Interviewer: What surface of the target does the binder cover?

Designer: A mostly helical face of a DUF982 domain-containing protein from Phyllobacterium, where hydrophobic side chains lie among charged and polar ones beside a short loop. The structures and changes in binding described here are all computed, not measured.

Interviewer: The target sequence is: MKNAQFKPVTVESLHSFKLRNIGSVAEAAEFLSSDWPGERGRIYLLAQMACTEAMEGHASPAMVRSIFVQATMEADIYVENTTWVR

The starting design, a 68-residue minibinder, is: SIEELIAEADKIFQEKIKEAEENGDTYEELLRSLYDAFGEIMANIPDSEETAKEEVKIHWFRVLERLQ

Predicted structure:
């Protein structure tokens, strides 16, 4: 089984009150389906579709990451992955 | 035909990209615009036309890929 990976994205898990690092299409799909807070906007729906299309070979893992980041920003759960850069 | 449908869809997607550039839209705003355009196109394709819908979706993702 191919596990399509991408540069990790750090997101808030509001159900568990902790941060999660999402680094694959499978993890993104799982987070979208099982750990998503509140409203499901247009970018959320696109992210679900992008995950499906990536599993079918019609979208790259990098594009999934890009859209997933936008979806997490839409839901206000995106965390910059640079907390110790300063 | 599927080729004509894809060509018309592509024209609409490219118009949205051009408008976003002219307006200074963010990537998020462009994604919303393209999602809405895709949805309208898909709504006008009969559900029985599974191949046509699939081909338009594949093309739409190719357009998104170019934005990376």

What comes of Glu28Met with Gly39Glu, both in the binder's second helix?

Designer: A large predicted gain, and the pair is carried forward in the running best. Glu28 only grazes target Ile43 and Gln70, whereas methionine rests against Gln70, Met73 and Glu74. Position 39 makes no lasting contact either way. The added hydrophobic packing is a plausible cause, but glutamate also suits a helix better than glycine, so neither mutation gets sole credit.

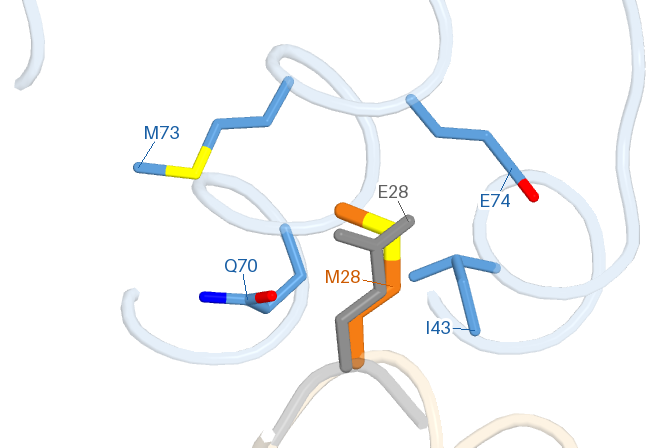
Glu28Met, with the old side chain gray, the new one orange, and target Ile43, Gln70, Met73 and Glu74 blue. Dashes in these pictures mark polar contacts in a single prediction; only those that persist from model to model count as bonds in the text.

Interviewer: And Glu65Met, in the third helix?

Designer: The modelled interface deteriorates sharply. Glu65 hydrogen-bonds to target Ser60, including its backbone, and lies against Met63. Methionine cannot replace those bonds, which may be why this variant has no reliable placement.

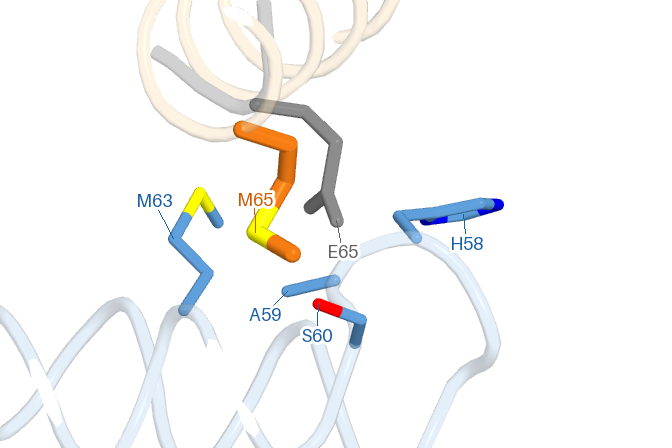
Glu65Met, overlaid on the earlier pose, near target Ser60 and Met63.

Interviewer: What about Met28Lys with Gln68Ser, at the binder's tail?

Designer: Together they are expected to reduce affinity greatly. Lys28 touches target Ile43 instead of Gln70, Met73 and Glu74. Ser68 still meets target Met63 but lacks glutamine's hydrogen bond to Ser66. Either loss could contribute.

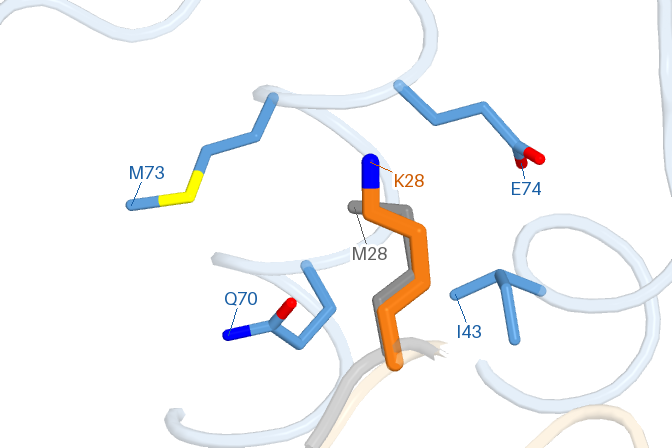
Met28Lys with target Ile43, Gln70, Met73 and Glu74.

Interviewer: How does Tyr27Ser, in the second helix, fare with Gln68Lys?

Designer: The modelled interaction gets much weaker, and the binder sits differently. Both original residues hydrogen-bond to target Ser66, with Tyr27 against Gln70 and Gln68 against Met63. Now Ser27 meets target Met49, and Lys68 makes a backbone hydrogen bond with Arg42. The original pair may help orient the binder.

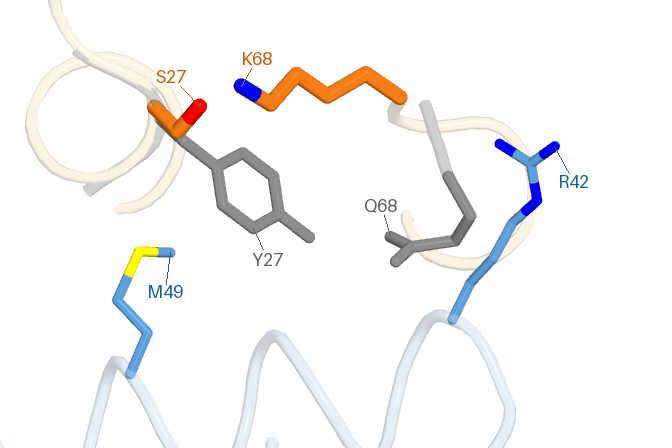
Tyr27Ser and Gln68Lys near target Arg42 and Met49, with the old binder overlaid on the new pose.

Interviewer: Tyr35Glu with Phe61Leu?

Designer: A large predicted loss, with no dependable bound structure. From the second helix, Tyr35 covers target Arg42, Leu45 and Met49; from the third, Phe61 covers Leu46, Met49, Ala50, Glu53 and Met63. Removing both rings probably leaves this largely hydrophobic patch poorly filled.

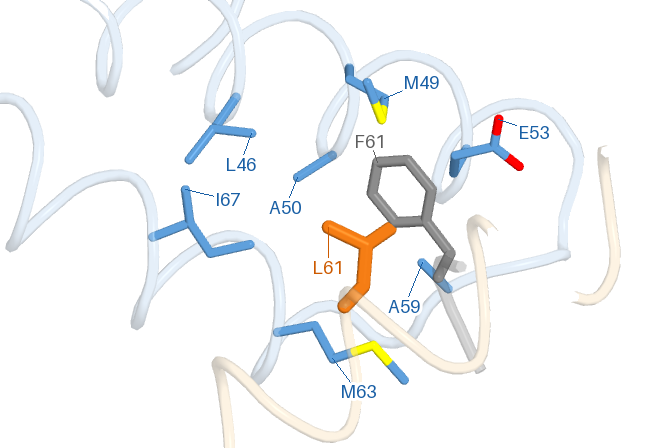
Phe61Leu with target Leu46, Met49, Ala50, Glu53 and Met63.

Interviewer: What does Tyr35Val do alone?

Designer: It is expected to reduce affinity substantially. Valine touches target Leu46 but gives up Arg42, Leu45 and Met49. Binder Asp36 and Phe38 also lose their packing against Arg42 and Met49, respectively. Hydrophobicity without reach seems insufficient.

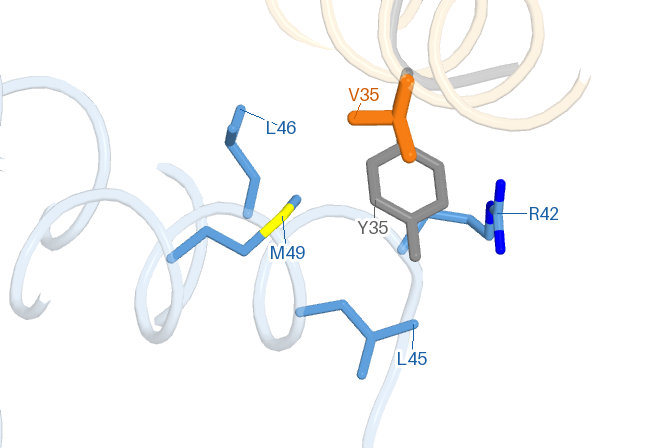
Tyr35Val with target Arg42, Leu45, Leu46 and Met49.

Interviewer: And Ile58Tyr, in the third helix?

Designer: Predicted binding is essentially unchanged, so isoleucine stays. Either side chain leans on target His58 in the loop. Binder Glu54 no longer sits close to the like-charged target Glu53 and Glu56, but Phe61 loses target Leu46; these effects may offset each other.

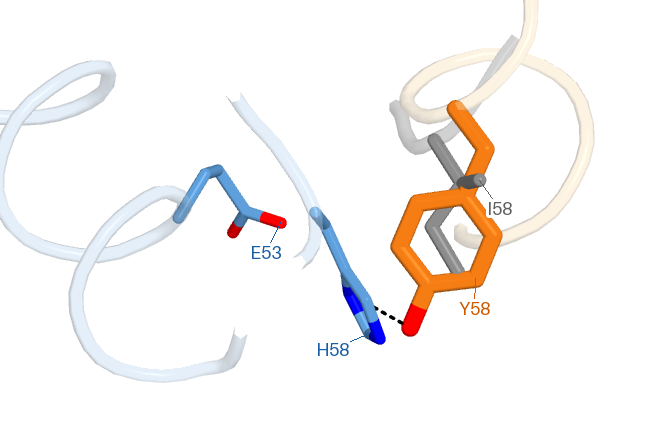
Ile58Tyr beside target Glu53 and His58.

Interviewer: What happens with Tyr35Gln and Phe61Met?

Designer: The modelled interface deteriorates badly, leaving no trustworthy pose. Flexible side chains apparently cannot replace the broad rings around target Met49, although each mutation's share is unknown.

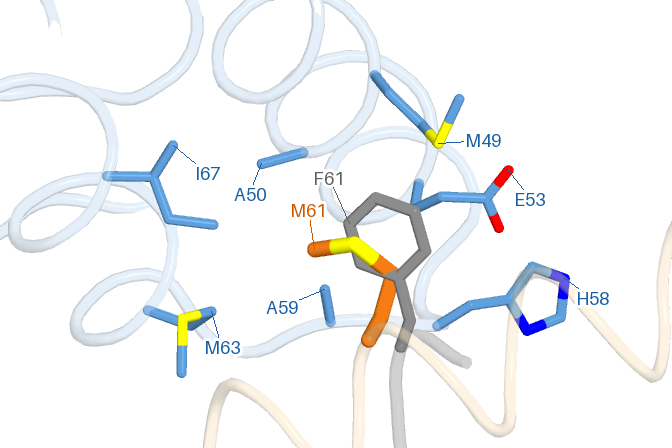
Phe61Met with target Met49, Ala50, Glu53 and Met63.

Interviewer: Glu65Leu?

Designer: A large predicted loss, with the binder's position uncertain. Leucine could in principle pack against target Met63, but its side chain cannot hydrogen-bond to Ser60. As with methionine, that suggests the polar contact matters.

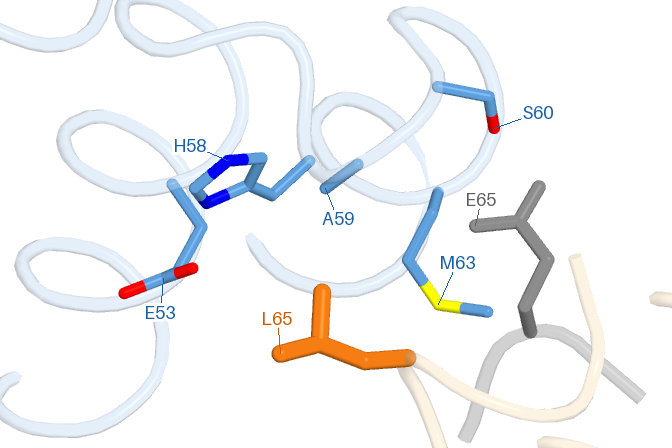
Glu65Leu near target His58, Ala59, Ser60 and Met63.

Interviewer: And next door, Leu64Asp?

Designer: The modelled interaction gets far weaker, and no convincing pose emerges. Leu64 only brushes target Leu46 and Met63, so lost contacts explain little. A charge beside those hydrophobic residues may be costly, or aspartate may destabilize the binder's helix.

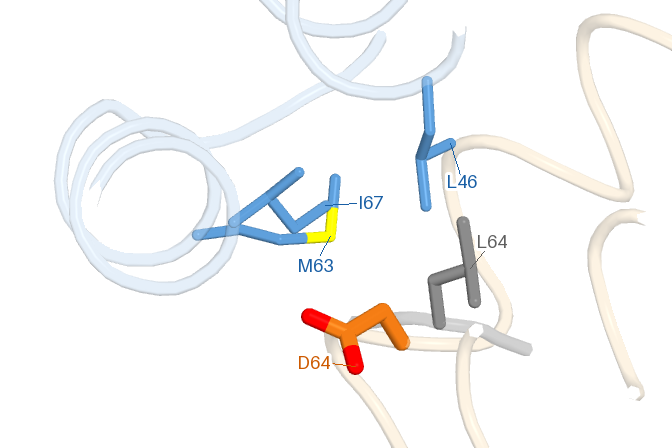
Leu64Asp, overlaid on the earlier pose, near target Leu46, Met63 and Ile67.

Interviewer: What about Gln68Asn?

Designer: Expected affinity stays about level, and glutamine is kept. The shorter amide preserves both the packing against target Met63 and the hydrogen bond to Ser66, which probably explains the tolerance.

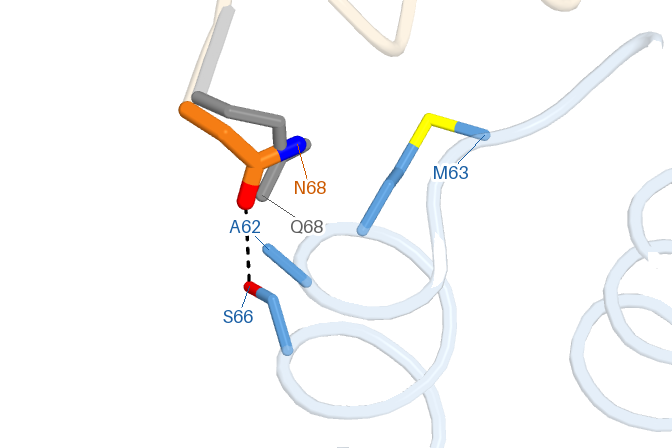
Gln68Asn beside target Ala62, Met63 and Ser66.

Interviewer: Arg32Tyr, in the second helix?

Designer: There is no appreciable predicted change, so arginine remains. Both lie against target Arg42 and Ile43. Tyrosine removes the like-charge pairing with Arg42, but trades a salt bridge to target Glu74 for packing and a hydrogen bond, while binder Phe38 loses target Met49. The exchange looks roughly even.

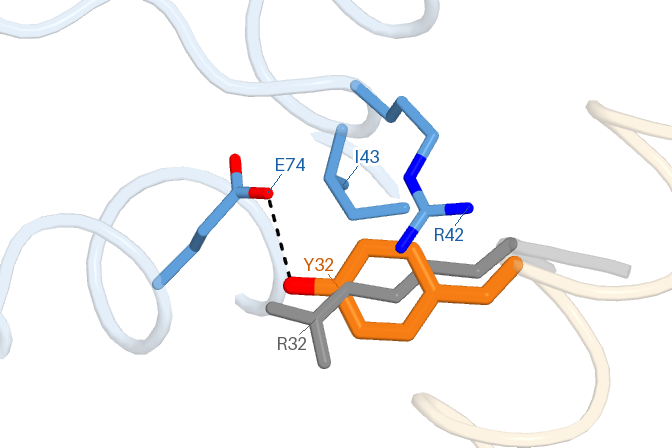
Arg32Tyr with target Arg42, Ile43 and Glu74.

Interviewer: How about Tyr35Phe?

Designer: The modelled interface improves, making this the running best. The ring keeps target Arg42, Leu45 and Met49 and adds Leu46. Binder Glu39 gains a salt bridge to Arg42, while binder Arg32 and Asp36 stop packing against it, separating the like-charged arginines. Without its hydroxyl, the ring probably fits this hydrophobic patch better.

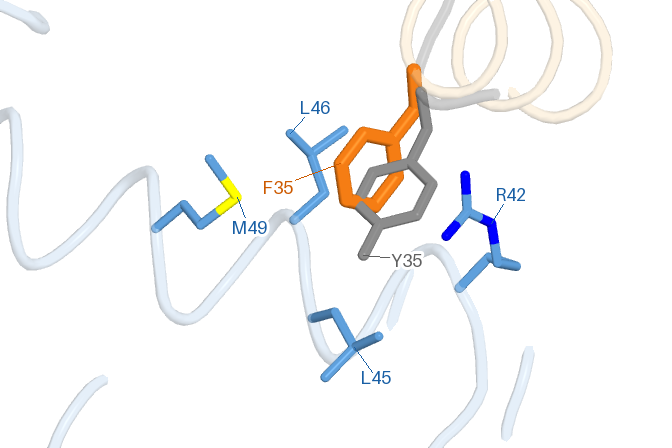
Tyr35Phe with target Arg42, Leu45, Leu46 and Met49.

Interviewer: And Arg32Gln with Glu39Gln?

Designer: That pair brings a large predicted loss. The salt bridges from Arg32 to target Glu74 and from Glu39 to target Arg42 both vanish. Gln32 touches target Arg42 and Ile43, and binder Asp36 packs against Arg42 again, but Gln39 has no consistent partner. The extra packing apparently cannot make up for the charge pairs.

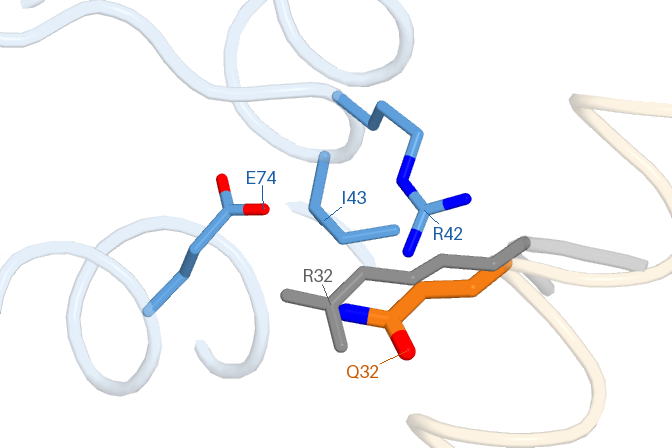
Arg32Gln with target Arg42, Ile43 and Glu74.

Interviewer: What does Glu65His do?

Designer: It is expected to reduce affinity. Histidine keeps target Met63 but loses the hydrogen bonds to Ser60, again the likely cause. Binder Gln68 also leaves Met63, and new packing by Arg32 on target Arg42 and Phe61 on target Ala59 does not appear to compensate.

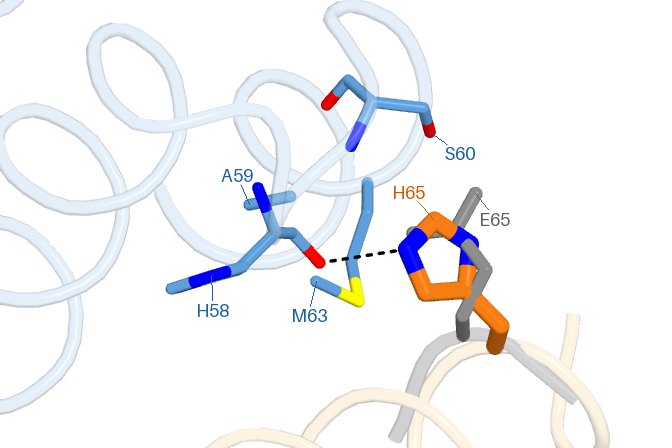
Glu65His near target His58, Ala59, Ser60 and Met63.

Interviewer: Phe35Tyr with Glu65Val?

Designer: The modelled interaction gets much weaker, with no credible placement. Tyrosine restores a hydroxyl near target Leu45 and Leu46, and valine's side chain cannot bond to Ser60. Earlier designs bind in the models with Tyr35, so valine is the likelier cause, though this variant does not isolate it.

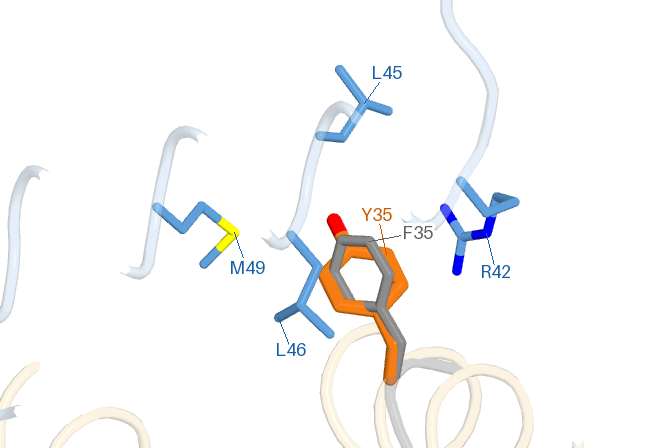
Phe35Tyr, overlaid on the earlier pose, near target Arg42, Leu45, Leu46 and Met49.

Interviewer: What about Met28Tyr with Trp60Tyr, the latter in the third helix?

Designer: Predicted binding holds about steady, and neither is kept. Tyr28 retains target Ile43, Gln70 and Glu74 and hydrogen-bonds to Glu74, but loses Met73 and a backbone hydrogen bond with Gln70. Tyr60 keeps target Leu46 but not Met49. Leu46 also gains binder Phe61 and loses Leu31. Both mutations may be tolerated, or their effects may cancel.

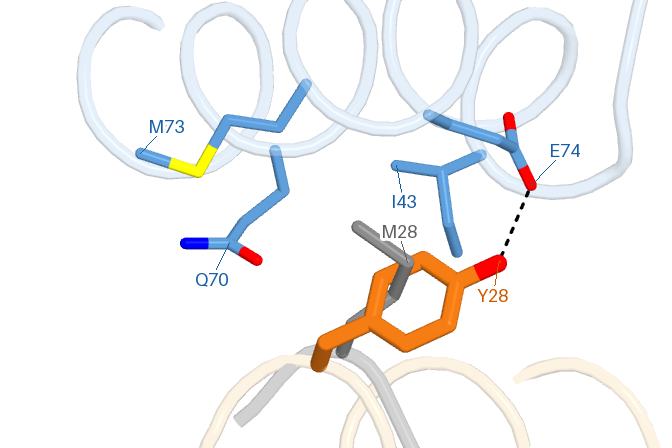
Met28Tyr with target Ile43, Gln70, Met73 and Glu74.

Interviewer: And Phe35Gln with Phe61Lys?

Designer: The modelled interface deteriorates severely, and the binder cannot be placed reliably. Phe35 covers target Arg42, Leu45, Leu46 and Met49, and Phe61 covers Met49, Ala50, Glu53 and Met63. An amide and a charge are probably poor partners for so much nonpolar surface.

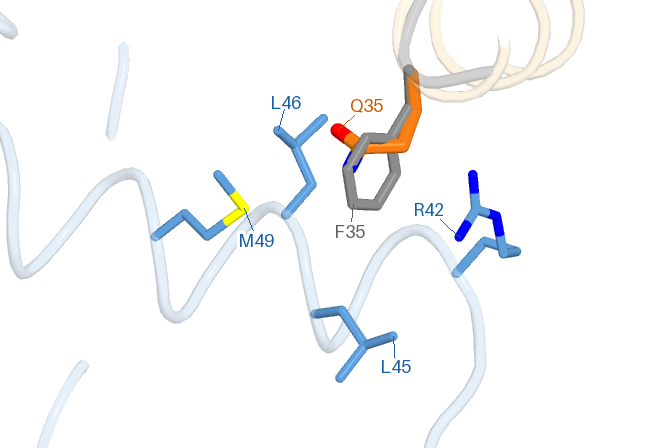
Phe35Gln, overlaid on the earlier pose, near target Arg42, Leu45, Leu46 and Met49.

Interviewer: Which design ranks highest overall?

Designer: The one carrying Glu28Met, Tyr35Phe and Gly39Glu, a large predicted gain over the start with a confidently modelled interface. Its sequence is: SIEELIAEADKIFQEKIKEAEENGDTYMELLRSLFDAFEEIMANIPDSEETAKEEVKIHWFRVLERLQ

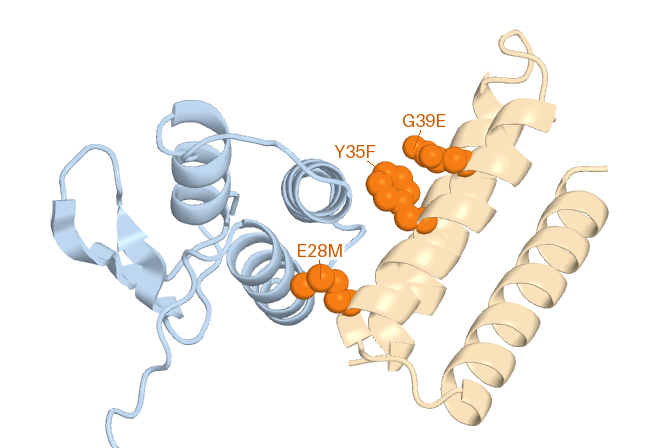
The final complex, with the target pale blue, the binder pale orange and the side chains that differ from the start as orange spheres.

Interviewer: So what does this target want from a binder?

Designer: The predictions favor aromatic rings over target Leu45, Leu46, Met49 and Met63. At binder position 35, phenylalanine beats tyrosine, which far outperforms valine. Phe61 looks important too, although it only ever changes alongside position 35.

Around that center, they favor Glu65 bonding to target Ser60, a bulky uncharged residue at 28, and Arg32 and Glu39 opposite target Glu74 and Arg42, with tyrosine also tolerated at 32. Target Ser66 is served by Tyr27 and an amide at 68, while 58 accepts isoleucine or tyrosine.

They disfavor shrinking the central rings or replacing them with polar chains, putting hydrophobic residues or histidine at 65, placing aspartate at 64, and neutralizing 32 and 39 together.